A binder for this site has to satisfy two kinds of chemistry at once. The target, the sporulation protein YabP from a Bacillota bacterium, offers a patch of strands and loops where greasy valine, isoleucine and leucine side chains lie among acidic glutamates and aspartates, with stretches of backbone open to hydrogen bonding. Grease wants to be covered by grease, while charges and backbone groups want polar partners. The binder is a nanobody, a single antibody domain that reaches its target mainly through three loops, the CDRs. Every structure and every change in binding described here was computed, not measured.

The target's sequence is: MKGVLLLDDKKVAGNKHEVVLLNRERLTVDGIINVESFDEHEAILETEAGVLEIRGRQLHVKELNVDVGSLIIEGFIQSLEYTAEPGSKRKGLFGRLLK
The nanobody's starting sequence is: QVQLQESGGGLVQAGGSLRLSCAASGSSFSIYNMGWYRQAPGKQRELVAHSRSNGVLIYADSVKGRFTISRDNAKNTVYLQMNSLKPEDTAVYYCNANRLRRGEPNVSYWGQGTQVTVSS

The two are predicted to dock like this:
């Protein structure tokens, strides 16, 4: 029993996803799996916690740290929305589907 | 493992151009995200450009419009075309190959770097 509990403690490091928004101008996102699209108005990110859509103005990538899987976006942040569960992907403009 | 070798650095006057190459060996090139980073003396390594394996291109704002990243999967090589070079582009340029997978530790390999010096 005790050995199983110790093994469970080790899996936490691989599933972390944090988002830090400073002044709606600087967004730090970790747990990045992929960048599905990026332009000055919208970023769509596949993360450990699902697909995250970021909308704003004058968005640009300040940093992409590939060793830790983090991304820093600067600009003016208008919204953040998780649009799909982990393992799912949102298709940019052509991913619009009738409900 | 992946081994990366940069080439094409050198001394160039401001306004000039250079083309960097990064040859990869040891595994399939097409599954990796490939990128260029740079480090000036006394500064942290920073993003220059990234070519994601899904085709998405990412540029640092400071180089957008002047630098172009491209890749040739048949030659296992990524390139950085640097135009309109400025003294602030002076740095050691590093090639990176990485693969990110859900629930797994990140895989990241770095080259040894190539010096780019832009004189005024």
């Amino acid at each position: 029993m005790k050995g199983v509990l110790l093994l469970d403690d080790k899996k936490v490091a691989g599933n972390k996803h944090e988002v830090v928004l400073l002044n709606r101008e600087r967004l730090t996102v970790d747990g990045i799996i992929n960048v599905e699209s990026f332009d000055e108005h919208e970023a769509i990110l596949e993360t450990e916690a699902g697909v995250l859509e970021i909308r704003g103005r004058q968005l640009h990538v300040k940093e992409l740290n590939v060793d830790v899987g983090s991304l820093i976006i600067e600009g003016f942040i208008q919204s953040l929305e998780y649009t799909a569960e982990p393992g799912s992907k949102r298709k940019g403009l052509f991913g619009r589907l009738l409900k | 493992q992946v081994q990366l070798q940069e080439s094409g650095g050198g001394l160039v006057q401001a306004g000039g151009s250079l083309r960097l190459s990064c040859a990869a060996s040891g595994s399939s090139f097409s599954i990796y995200n490939m990128g260029w980073y740079r480090q000036a003396p006394g500064k942290q390594r920073e993003l220059v450009a990234h070519s994601r394996s899904n085709g998405v291109l990412i540029y640092a704002d400071s180089v957008k419009g002047r630098f172009t990243i491209s890749r040739d999967n048949a030659k296992n090589t990524v390139y950085l075309q640097m135009n309109s070079l400025k003294p602030e582009d002076t740095a050691v340029y590093y090639c990176n190959a990485n693969r990110l997978r859900r629930g797994e530790p990140n895989v990241s390999y770095w080259g040894q770097g190539t010096q780019v010096t832009v004189s005024s």

Residues are numbered sequentially along each chain, not by an antibody scheme. In the starting model, the binder's CDR3 did much of the work. Its Arg102 paired with the target's Glu46, hydrogen-bonded to the backbone of Thr47 and Glu48, and lay against Ile33, Pro86 and Gly87. Leu100 covered Ile33, Asn98 sat on Val66, and Asn106 and Ser108 engaged the stretch around Asp67. From CDR2, His50 and Ile58 covered target Leu64, Val66, Val35 and Val61, while Asn54 held the backbone of Val35. Framework residues Tyr37, Asp61 and Trp110 filled in the edges. This design was the first running best.

The first variant carried V56I/N106S/S108H, one substitution in CDR2 and two in CDR3. The model suggested that the trio left affinity for the target far lower than before, so the start remained the running best. Val56 had only grazed the target's Val35, Glu36 and Ser37, but Asn106 had bonded to the backbone of Asp67 and Val68, and Ser108 to Asp67. The variant had no reliable predicted placement, so its new contacts cannot be read, nor the blame divided.

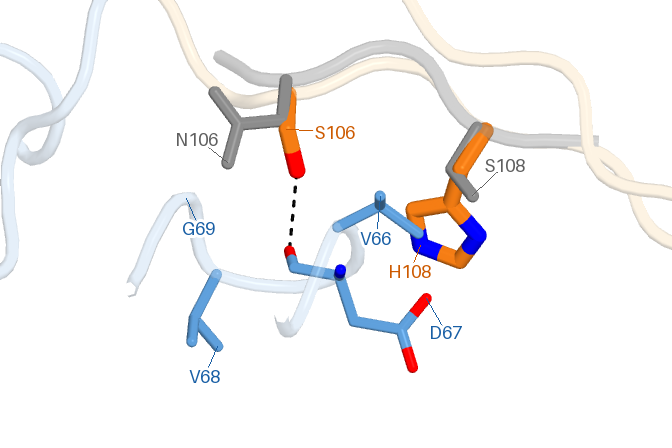
Close-up of N106S and S108H, with the old side chains in gray, the new ones in orange and the target's Val66, Asp67, Val68 and Gly69 in blue. Dashes in these pictures mark polar contacts in a single prediction; the text goes by what most predictions agree on, which may be fewer bonds.

The next variant made one substitution in CDR3, R102G. Its predicted effect was unfavorable for binding, and the running best was unchanged. Arg102 had supplied the salt bridge to the target's Glu46, the bonds to the backbone of Thr47 and Glu48, and cover for Ile33, Pro86 and Gly87. Gly102 merely grazed Ile33 and Glu48. Leu100 newly reached Val66, but glycine has no side chain with which to replace arginine's charge, and that probably cost more.

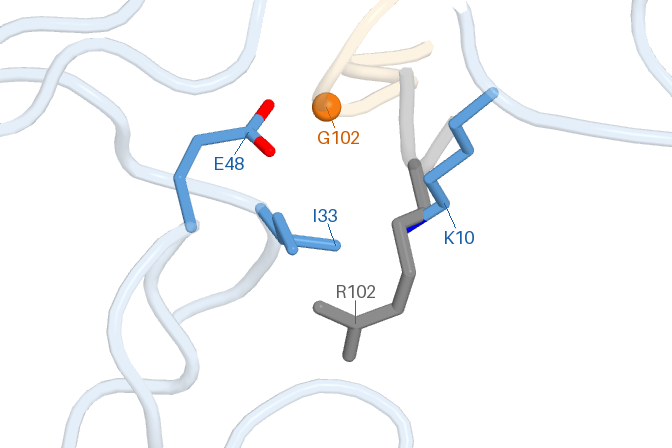
Close-up of R102G, the old binder laid onto the new pose, with the target's Lys10, Ile33 and Glu48.

V56T came next, in CDR2. Per the model, it probably impaired recognition of the target, and the start stayed in place. Thr56 did gain something: a hydrogen bond to the backbone of the target's Glu36, and contact with that residue, where Val56 had only brushed past. Arg52 also settled on Asn34. Yet His50 lost Val66, Asn54 lost the backbone of Val35, and Arg102 lost that of Glu48. The local gain may simply have been outweighed by these losses elsewhere.

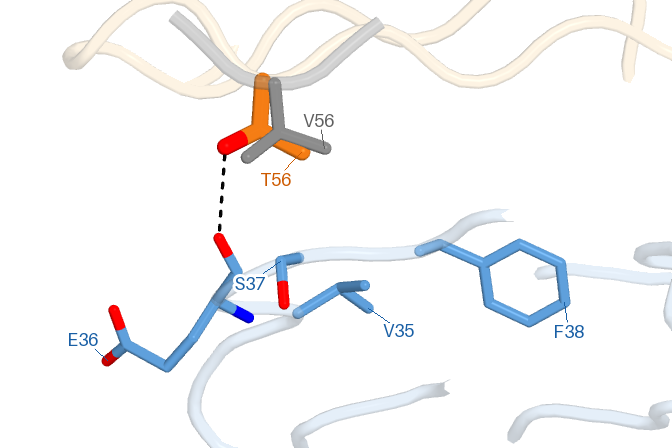
Close-up of V56T, with the target's Val35, Glu36, Ser37 and Phe38.

The following variant was G103P, in CDR3. The model suggested that it left affinity for the target lower than before, and it was not kept. Gly103 had made a hydrogen bond through its own backbone to the target's Glu48; Pro103 made no lasting contact. Neighboring Arg102 also lost its salt bridge to Glu46, its bond to the backbone of Thr47 and its packing on Ile33. Proline's rigid ring probably disturbed the loop that positions the arginine.

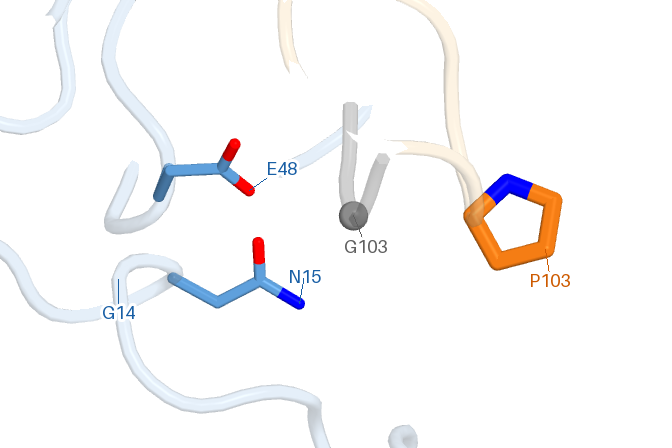
Close-up of G103P, with the target's Gly14, Asn15 and Glu48.

Y59F removed a single hydroxyl group in CDR2. The predicted effect was neutral for binding, and the running best was retained. Tyr59 had no lasting contact with the target, and Phe59 only brushed Val61. With no contact at stake, the hydroxyl probably had little to contribute.

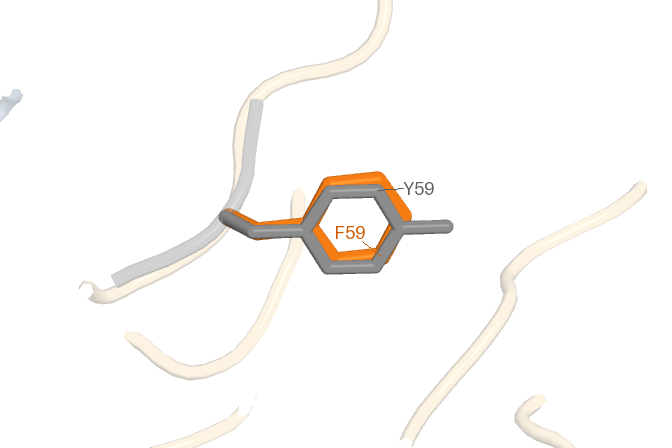
Close-up of Y59F; no target residue is close enough to be drawn.

Three CDR2 substitutions then arrived together, R52H/N54K/I58A. Per the model, the combination probably impaired recognition of the target severely, leaving the start as the running best. Ile58 had covered the target's Val35 and Val61, Asn54 had bonded to the backbone of Val35, and Arg52 had lightly touched Ile33, Asn34 and Leu64. Alanine offers less greasy surface than isoleucine, which may have contributed, but without a trustworthy pose the three effects cannot be separated.

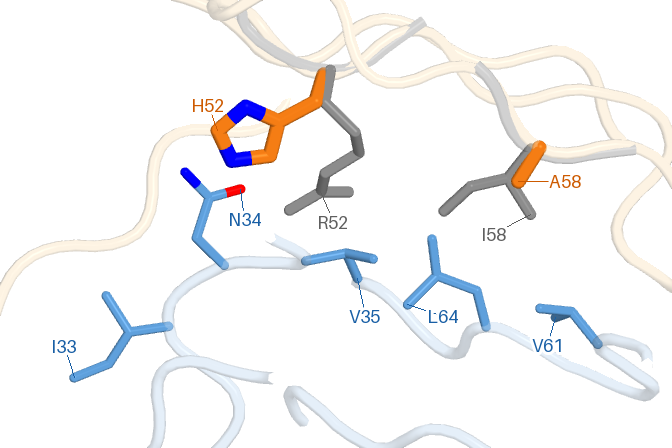
Close-up of R52H and I58A, the variant laid onto the earlier design's pose, with the target's Ile33, Asn34, Val35, Val61 and Leu64.

In CDR3, the next variant combined R102I/G103Y/N106H. The model suggested that it left affinity for the target far lower than before, and the running best did not move. It gave up Arg102, with its pairing to the target's Glu46, alongside Gly103 and Asn106, which had bonded to Glu48 and to the backbone of Asp67 and Val68. Isoleucine cannot pair with an acid, a likely part of the loss, but the new pose was too uncertain to show what each substitution did.

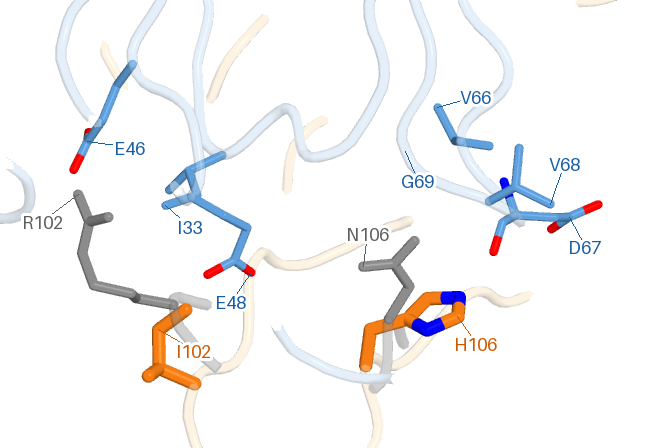
Close-up of R102I and N106H, the variant laid onto the earlier design's pose, with the target's Ile33, Glu46, Glu48, Val66, Asp67, Val68 and Gly69.

N54S tested a shorter polar side chain in CDR2. Its predicted effect was unfavorable for binding, so the start carried on. Asn54 had bonded to the backbone of the target's Val35; Ser54 only skimmed Asn34, Val35 and Glu36. Leu47 gained contact with Val61, and Val56 with Val35, without rescuing the variant. Serine's shorter reach probably explains the lost bond.

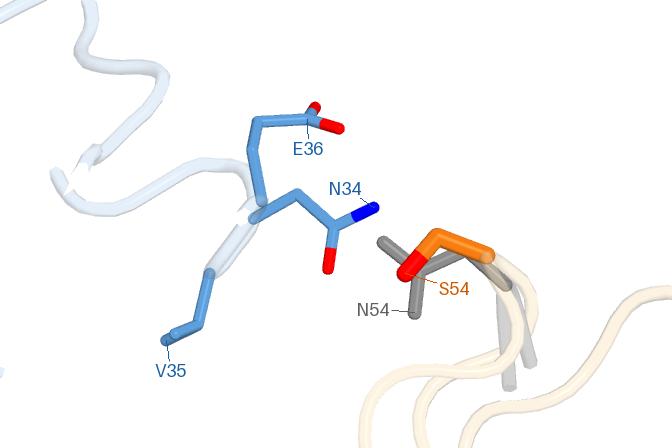
Close-up of N54S, with the target's Asn34, Val35 and Glu36.

The next variant joined one CDR2 substitution to two in CDR3, R52N/L100F/R102L. Per the model, it probably left recognition of the target about as it was, and it did not replace the running best. Asn52 hydrogen-bonded to the target's Asn34 and to the backbone of Val35, where Arg52 had only touched the area. Phe100 spread over Ile33, Val66 and Gly69. Leu102 kept some packing, on Glu48 and Pro86, but lost the salt bridge to Glu46. Gains and losses may have offset one another, though the combination cannot prove it.

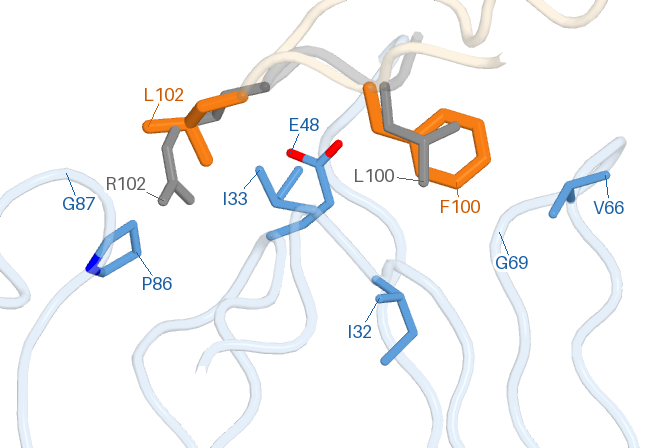
Close-up of R102L and L100F, with the target's Ile32, Ile33, Glu48, Val66, Gly69, Pro86 and Gly87.

N54H/N96Y/R102K followed, spanning CDR2 and CDR3. The model suggested that this trio left affinity for the target far lower than before, and the start was retained. Asn54 had held the backbone of the target's Val35, Asn96 had grazed Val66, and Arg102 had bridged Glu46. Lysine keeps arginine's positive charge, so charge alone does not explain the result. No dependable pose emerged, and the cause stays open.

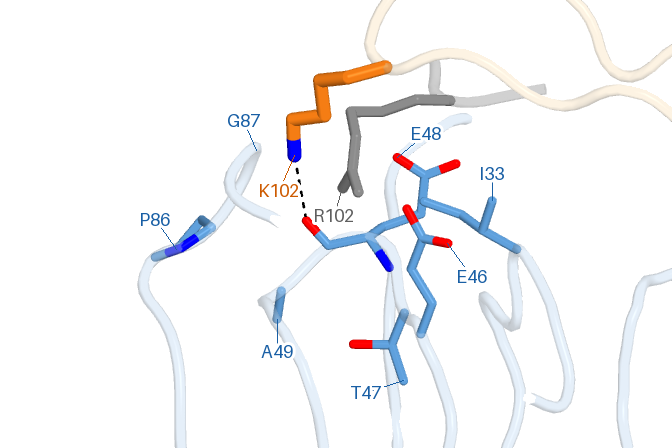
Close-up of R102K, with the target's Ile33, Glu46, Thr47, Glu48, Ala49, Pro86 and Gly87.

Another trio, H50F/R101H/R102W, put aromatic rings in CDR2 and CDR3. Its predicted effect was strongly unfavorable for binding, and the running best stood. His50 had rested on the target's Leu64 and Val66, Arg101 had just touched Glu48, and Arg102 had made its salt bridge to Glu46. Tryptophan is large but uncharged, so losing that pairing may have hurt; the uncertain pose leaves the other two substitutions unjudged.

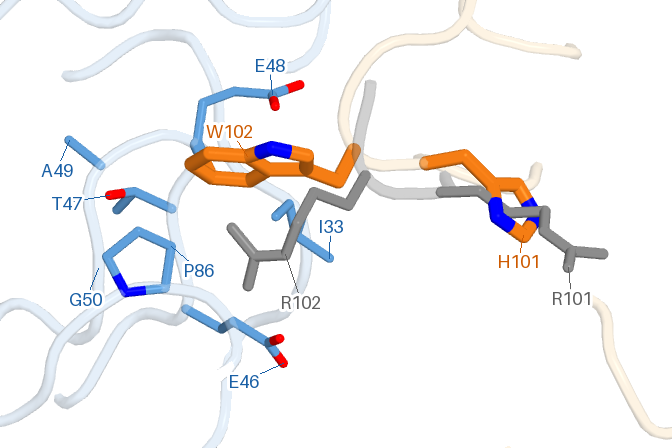
Close-up of R102W and R101H, with the target's Ile33, Glu46, Thr47, Glu48, Ala49, Gly50 and Pro86.

The variant after that was N54F/G103K/N106F. Per the model, it probably impaired recognition of the target badly, and it was set aside. Asn54 and Asn106 had both bonded to target backbone, at Val35 and at Asp67 and Val68, while Gly103 had bonded to Glu48 through its own backbone. Phenylalanine's side chain cannot form the hydrogen bonds that asparagine's can, a plausible share of the loss, though no reliable pose was available to confirm it.

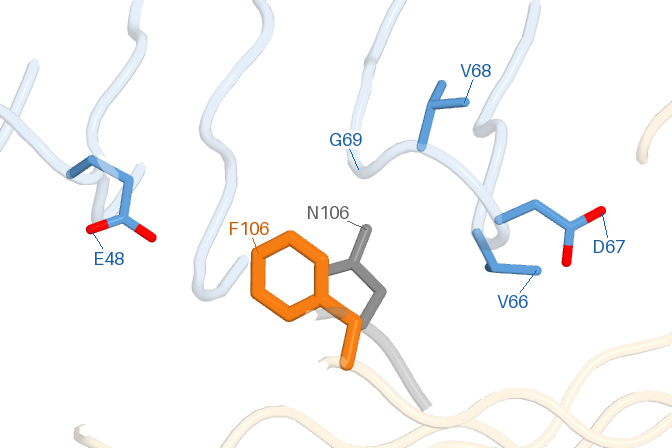
Close-up of N106F, the variant laid onto the earlier design's pose, with the target's Glu48, Val66, Asp67, Val68 and Gly69.

R52N/G103Y/E104G again paired CDR2 with CDR3. The model suggested that it left affinity for the target higher than before, and it became the new running best. Asn52 bonded to the target's Asn34 and to the backbone of Val35. Tyr103 and Gly104 only skimmed Lys11, and the old backbone bond from position 103 to Glu48 was gone. Leu47 gained Val61 and Leu100 gained Ile32, while His50 lost Val66, Asn54 lost the backbone of Val35, and Asn106 lost that of Asp67. Asn52's new polar contacts probably helped, but the three substitutions were never separated.

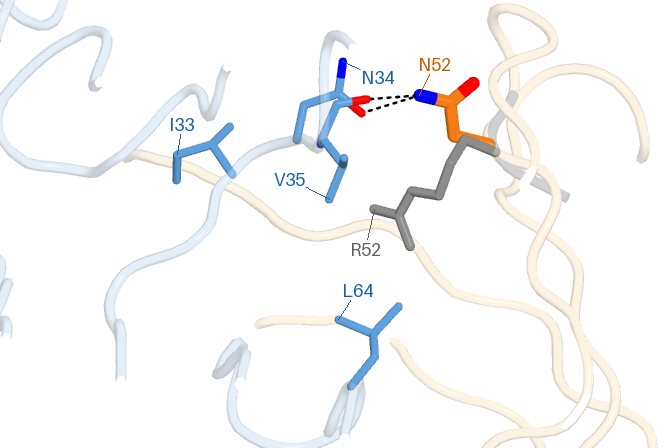
Close-up of R52N, with the target's Ile33, Asn34, Val35 and Leu64.

On this new background, N98D/R101S/R102G changed three CDR3 residues. The predicted effect was strongly unfavorable for binding, so the Asn52/Tyr103/Gly104 design remained the running best. Asn98 had sat against the target's Val66, Arg101 had touched Ile33 and Glu48, and Arg102 had bridged Glu46. The variant stripped two positive charges and added a negative one beside an acidic surface, which probably worked against it. Its pose was not dependable enough to apportion the harm.

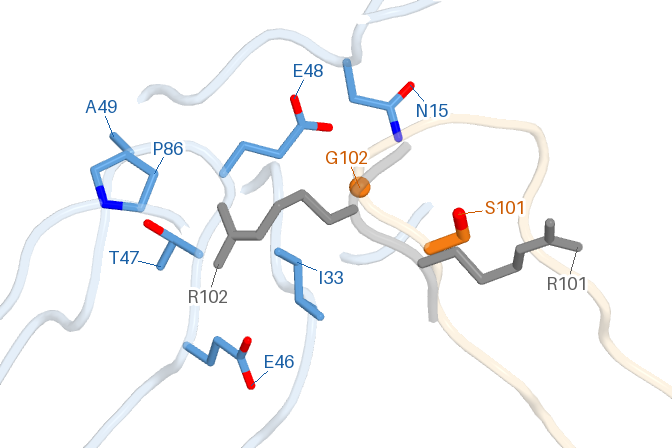
Close-up of R102G and R101S, with the target's Asn15, Ile33, Glu46, Thr47, Glu48, Ala49 and Pro86.

L100I exchanged one greasy CDR3 side chain for another of the same size. Per the model, it probably impaired recognition of the target greatly, and the running best was unchanged. Leu100 had covered the target's Ile32, Ile33, Val66 and Gly69; Ile100 kept only Ile33, and the whole binder shifted in its pose. Since size and greasiness were matched, the difference in branching is the likelier culprit.

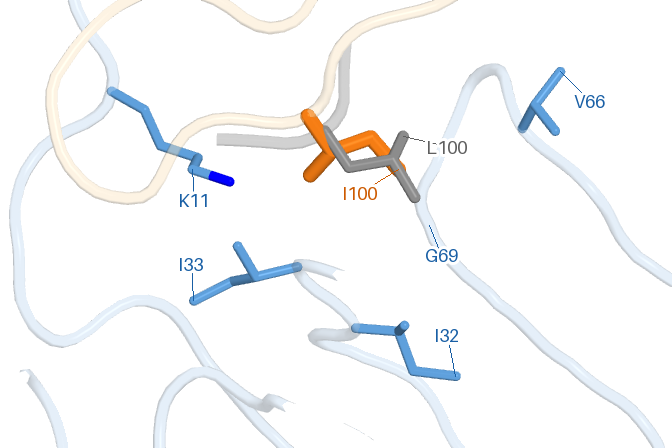
Close-up of L100I, with the target's Lys11, Ile32, Ile33, Val66 and Gly69.

S108K placed a positive charge near the end of CDR3. The model suggested that it left affinity for the target far lower than before, and it was not adopted. On paper the swap looked reasonable: Lys108 formed a salt bridge with the target's Asp67 in place of Ser108's hydrogen bond, and Asn54 gained a bond to Glu36. Only Leu47's contact with Val61 disappeared. These contacts do not explain so large a drop.

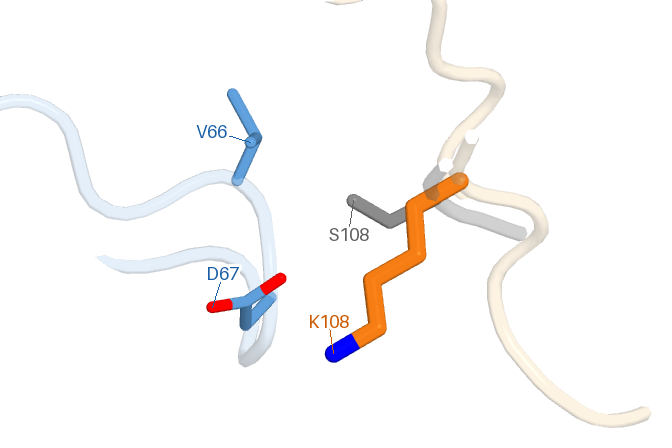
Close-up of S108K, with the target's Val66 and Asp67.

N96V replaced a polar CDR3 side chain with a greasy one. Its predicted effect was favorable for binding, and it became the new running best. Asn96 had barely met the target's Val66, whereas Val96 rested firmly against it. Arg102 also gained a salt bridge to Glu48, though Tyr37 gave up its contact with Val66. A nonpolar side chain is probably the better partner for a valine.

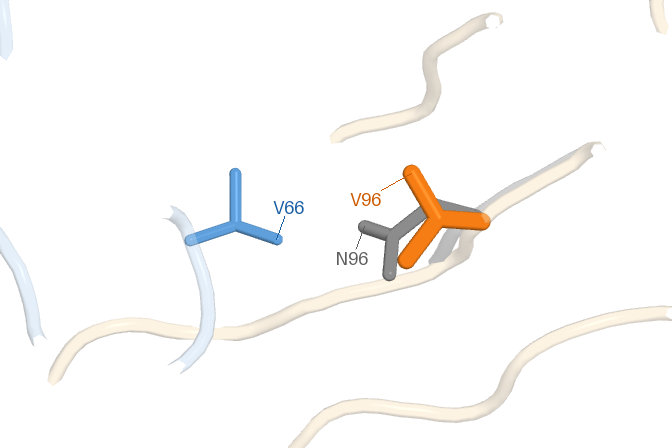
Close-up of N96V, with the target's Val66.

L100F came next, now as a lone substitution in CDR3. Per the model, it probably enhanced recognition of the target, and it became the running best. Phe100 covered the same target residues as Leu100 had: Ile32, Ile33, Val66 and Gly69. Nearby, Tyr103 settled on Asn15 and regained a backbone hydrogen bond to Glu48, while Leu47 lost Val61 and Arg102 lost its packing on Glu48. Phenylalanine's larger nonpolar surface probably suited this greasy patch.

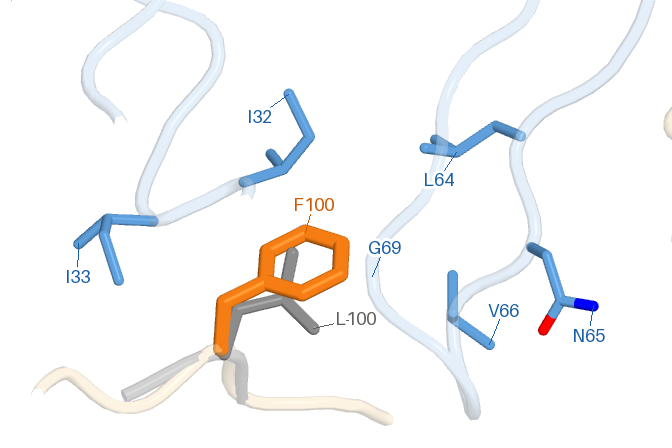
Close-up of L100F, with the target's Ile32, Ile33, Leu64, Asn65, Val66 and Gly69.

V96N put the original asparagine back into the improved design. The model suggested that it left affinity for the target lower than before, so Val96 stayed. Asn96 again only grazed the target's Val66, and Asn106 lost its bond to the backbone of Val68. Polar asparagine is probably a poorer match for Val66, in agreement with the earlier swap in the other direction.

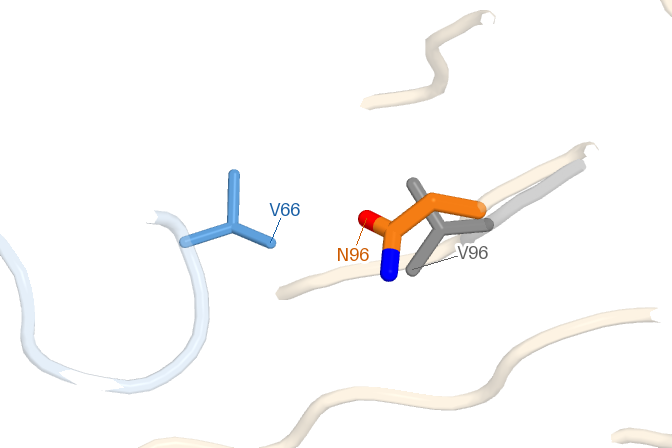
Close-up of V96N, with the target's Val66.

The overall best design therefore carried R52N/N96V/L100F/G103Y/E104G, and its predicted binding was far better than the start's.

Its full sequence is: QVQLQESGGGLVQAGGSLRLSCAASGSSFSIYNMGWYRQAPGKQRELVAHSNSNGVLIYADSVKGRFTISRDNAKNTVYLQMNSLKPEDTAVYYCVANRFRRYGPNVSYWGQGTQVTVSS

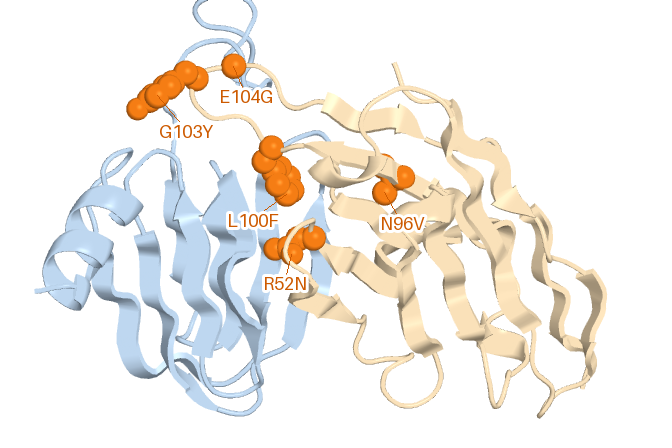
The whole final complex, with the target in pale blue, the binder in pale orange and the side chains that differ from the start as orange spheres.

What, then, does this target want from a binder? The predictions favor a greasy center in CDR3. Position 100 needs a broad nonpolar side chain over the target's Ile32, Ile33 and Val66: phenylalanine did better than leucine, and isoleucine much worse. Position 96 wants a small nonpolar residue against Val66, with valine preferred over asparagine in both directions. Beside this center, position 102 favors arginine, which answered Glu46 and Glu48. Glycine there was worse on its own, and leucine broke even only in company with other changes.

Polar side chains suit the rim. Asparagine at position 52 reached the target's Asn34 and the backbone of Val35, but it was never tested alone. Asparagine at position 106 and serine at 108 served the Asp67 stretch; lysine at 108 is best avoided despite its apparent charge match, while 106 was changed only alongside others. At position 54, asparagine was favored over serine, even though its bond to Val35 was not needed in the improved designs. Valine at 56 was favored over threonine. Position 103 disfavors proline, and tyrosine there appeared in both a failed trio and a successful one, so its value depends on its companions or remains unsettled. Position 59 seems free to vary, at least between tyrosine and phenylalanine. The broader lesson is that a new contact is not automatically a gain: the predictions favored substitutions that matched the local chemistry without disturbing the rest of the interface.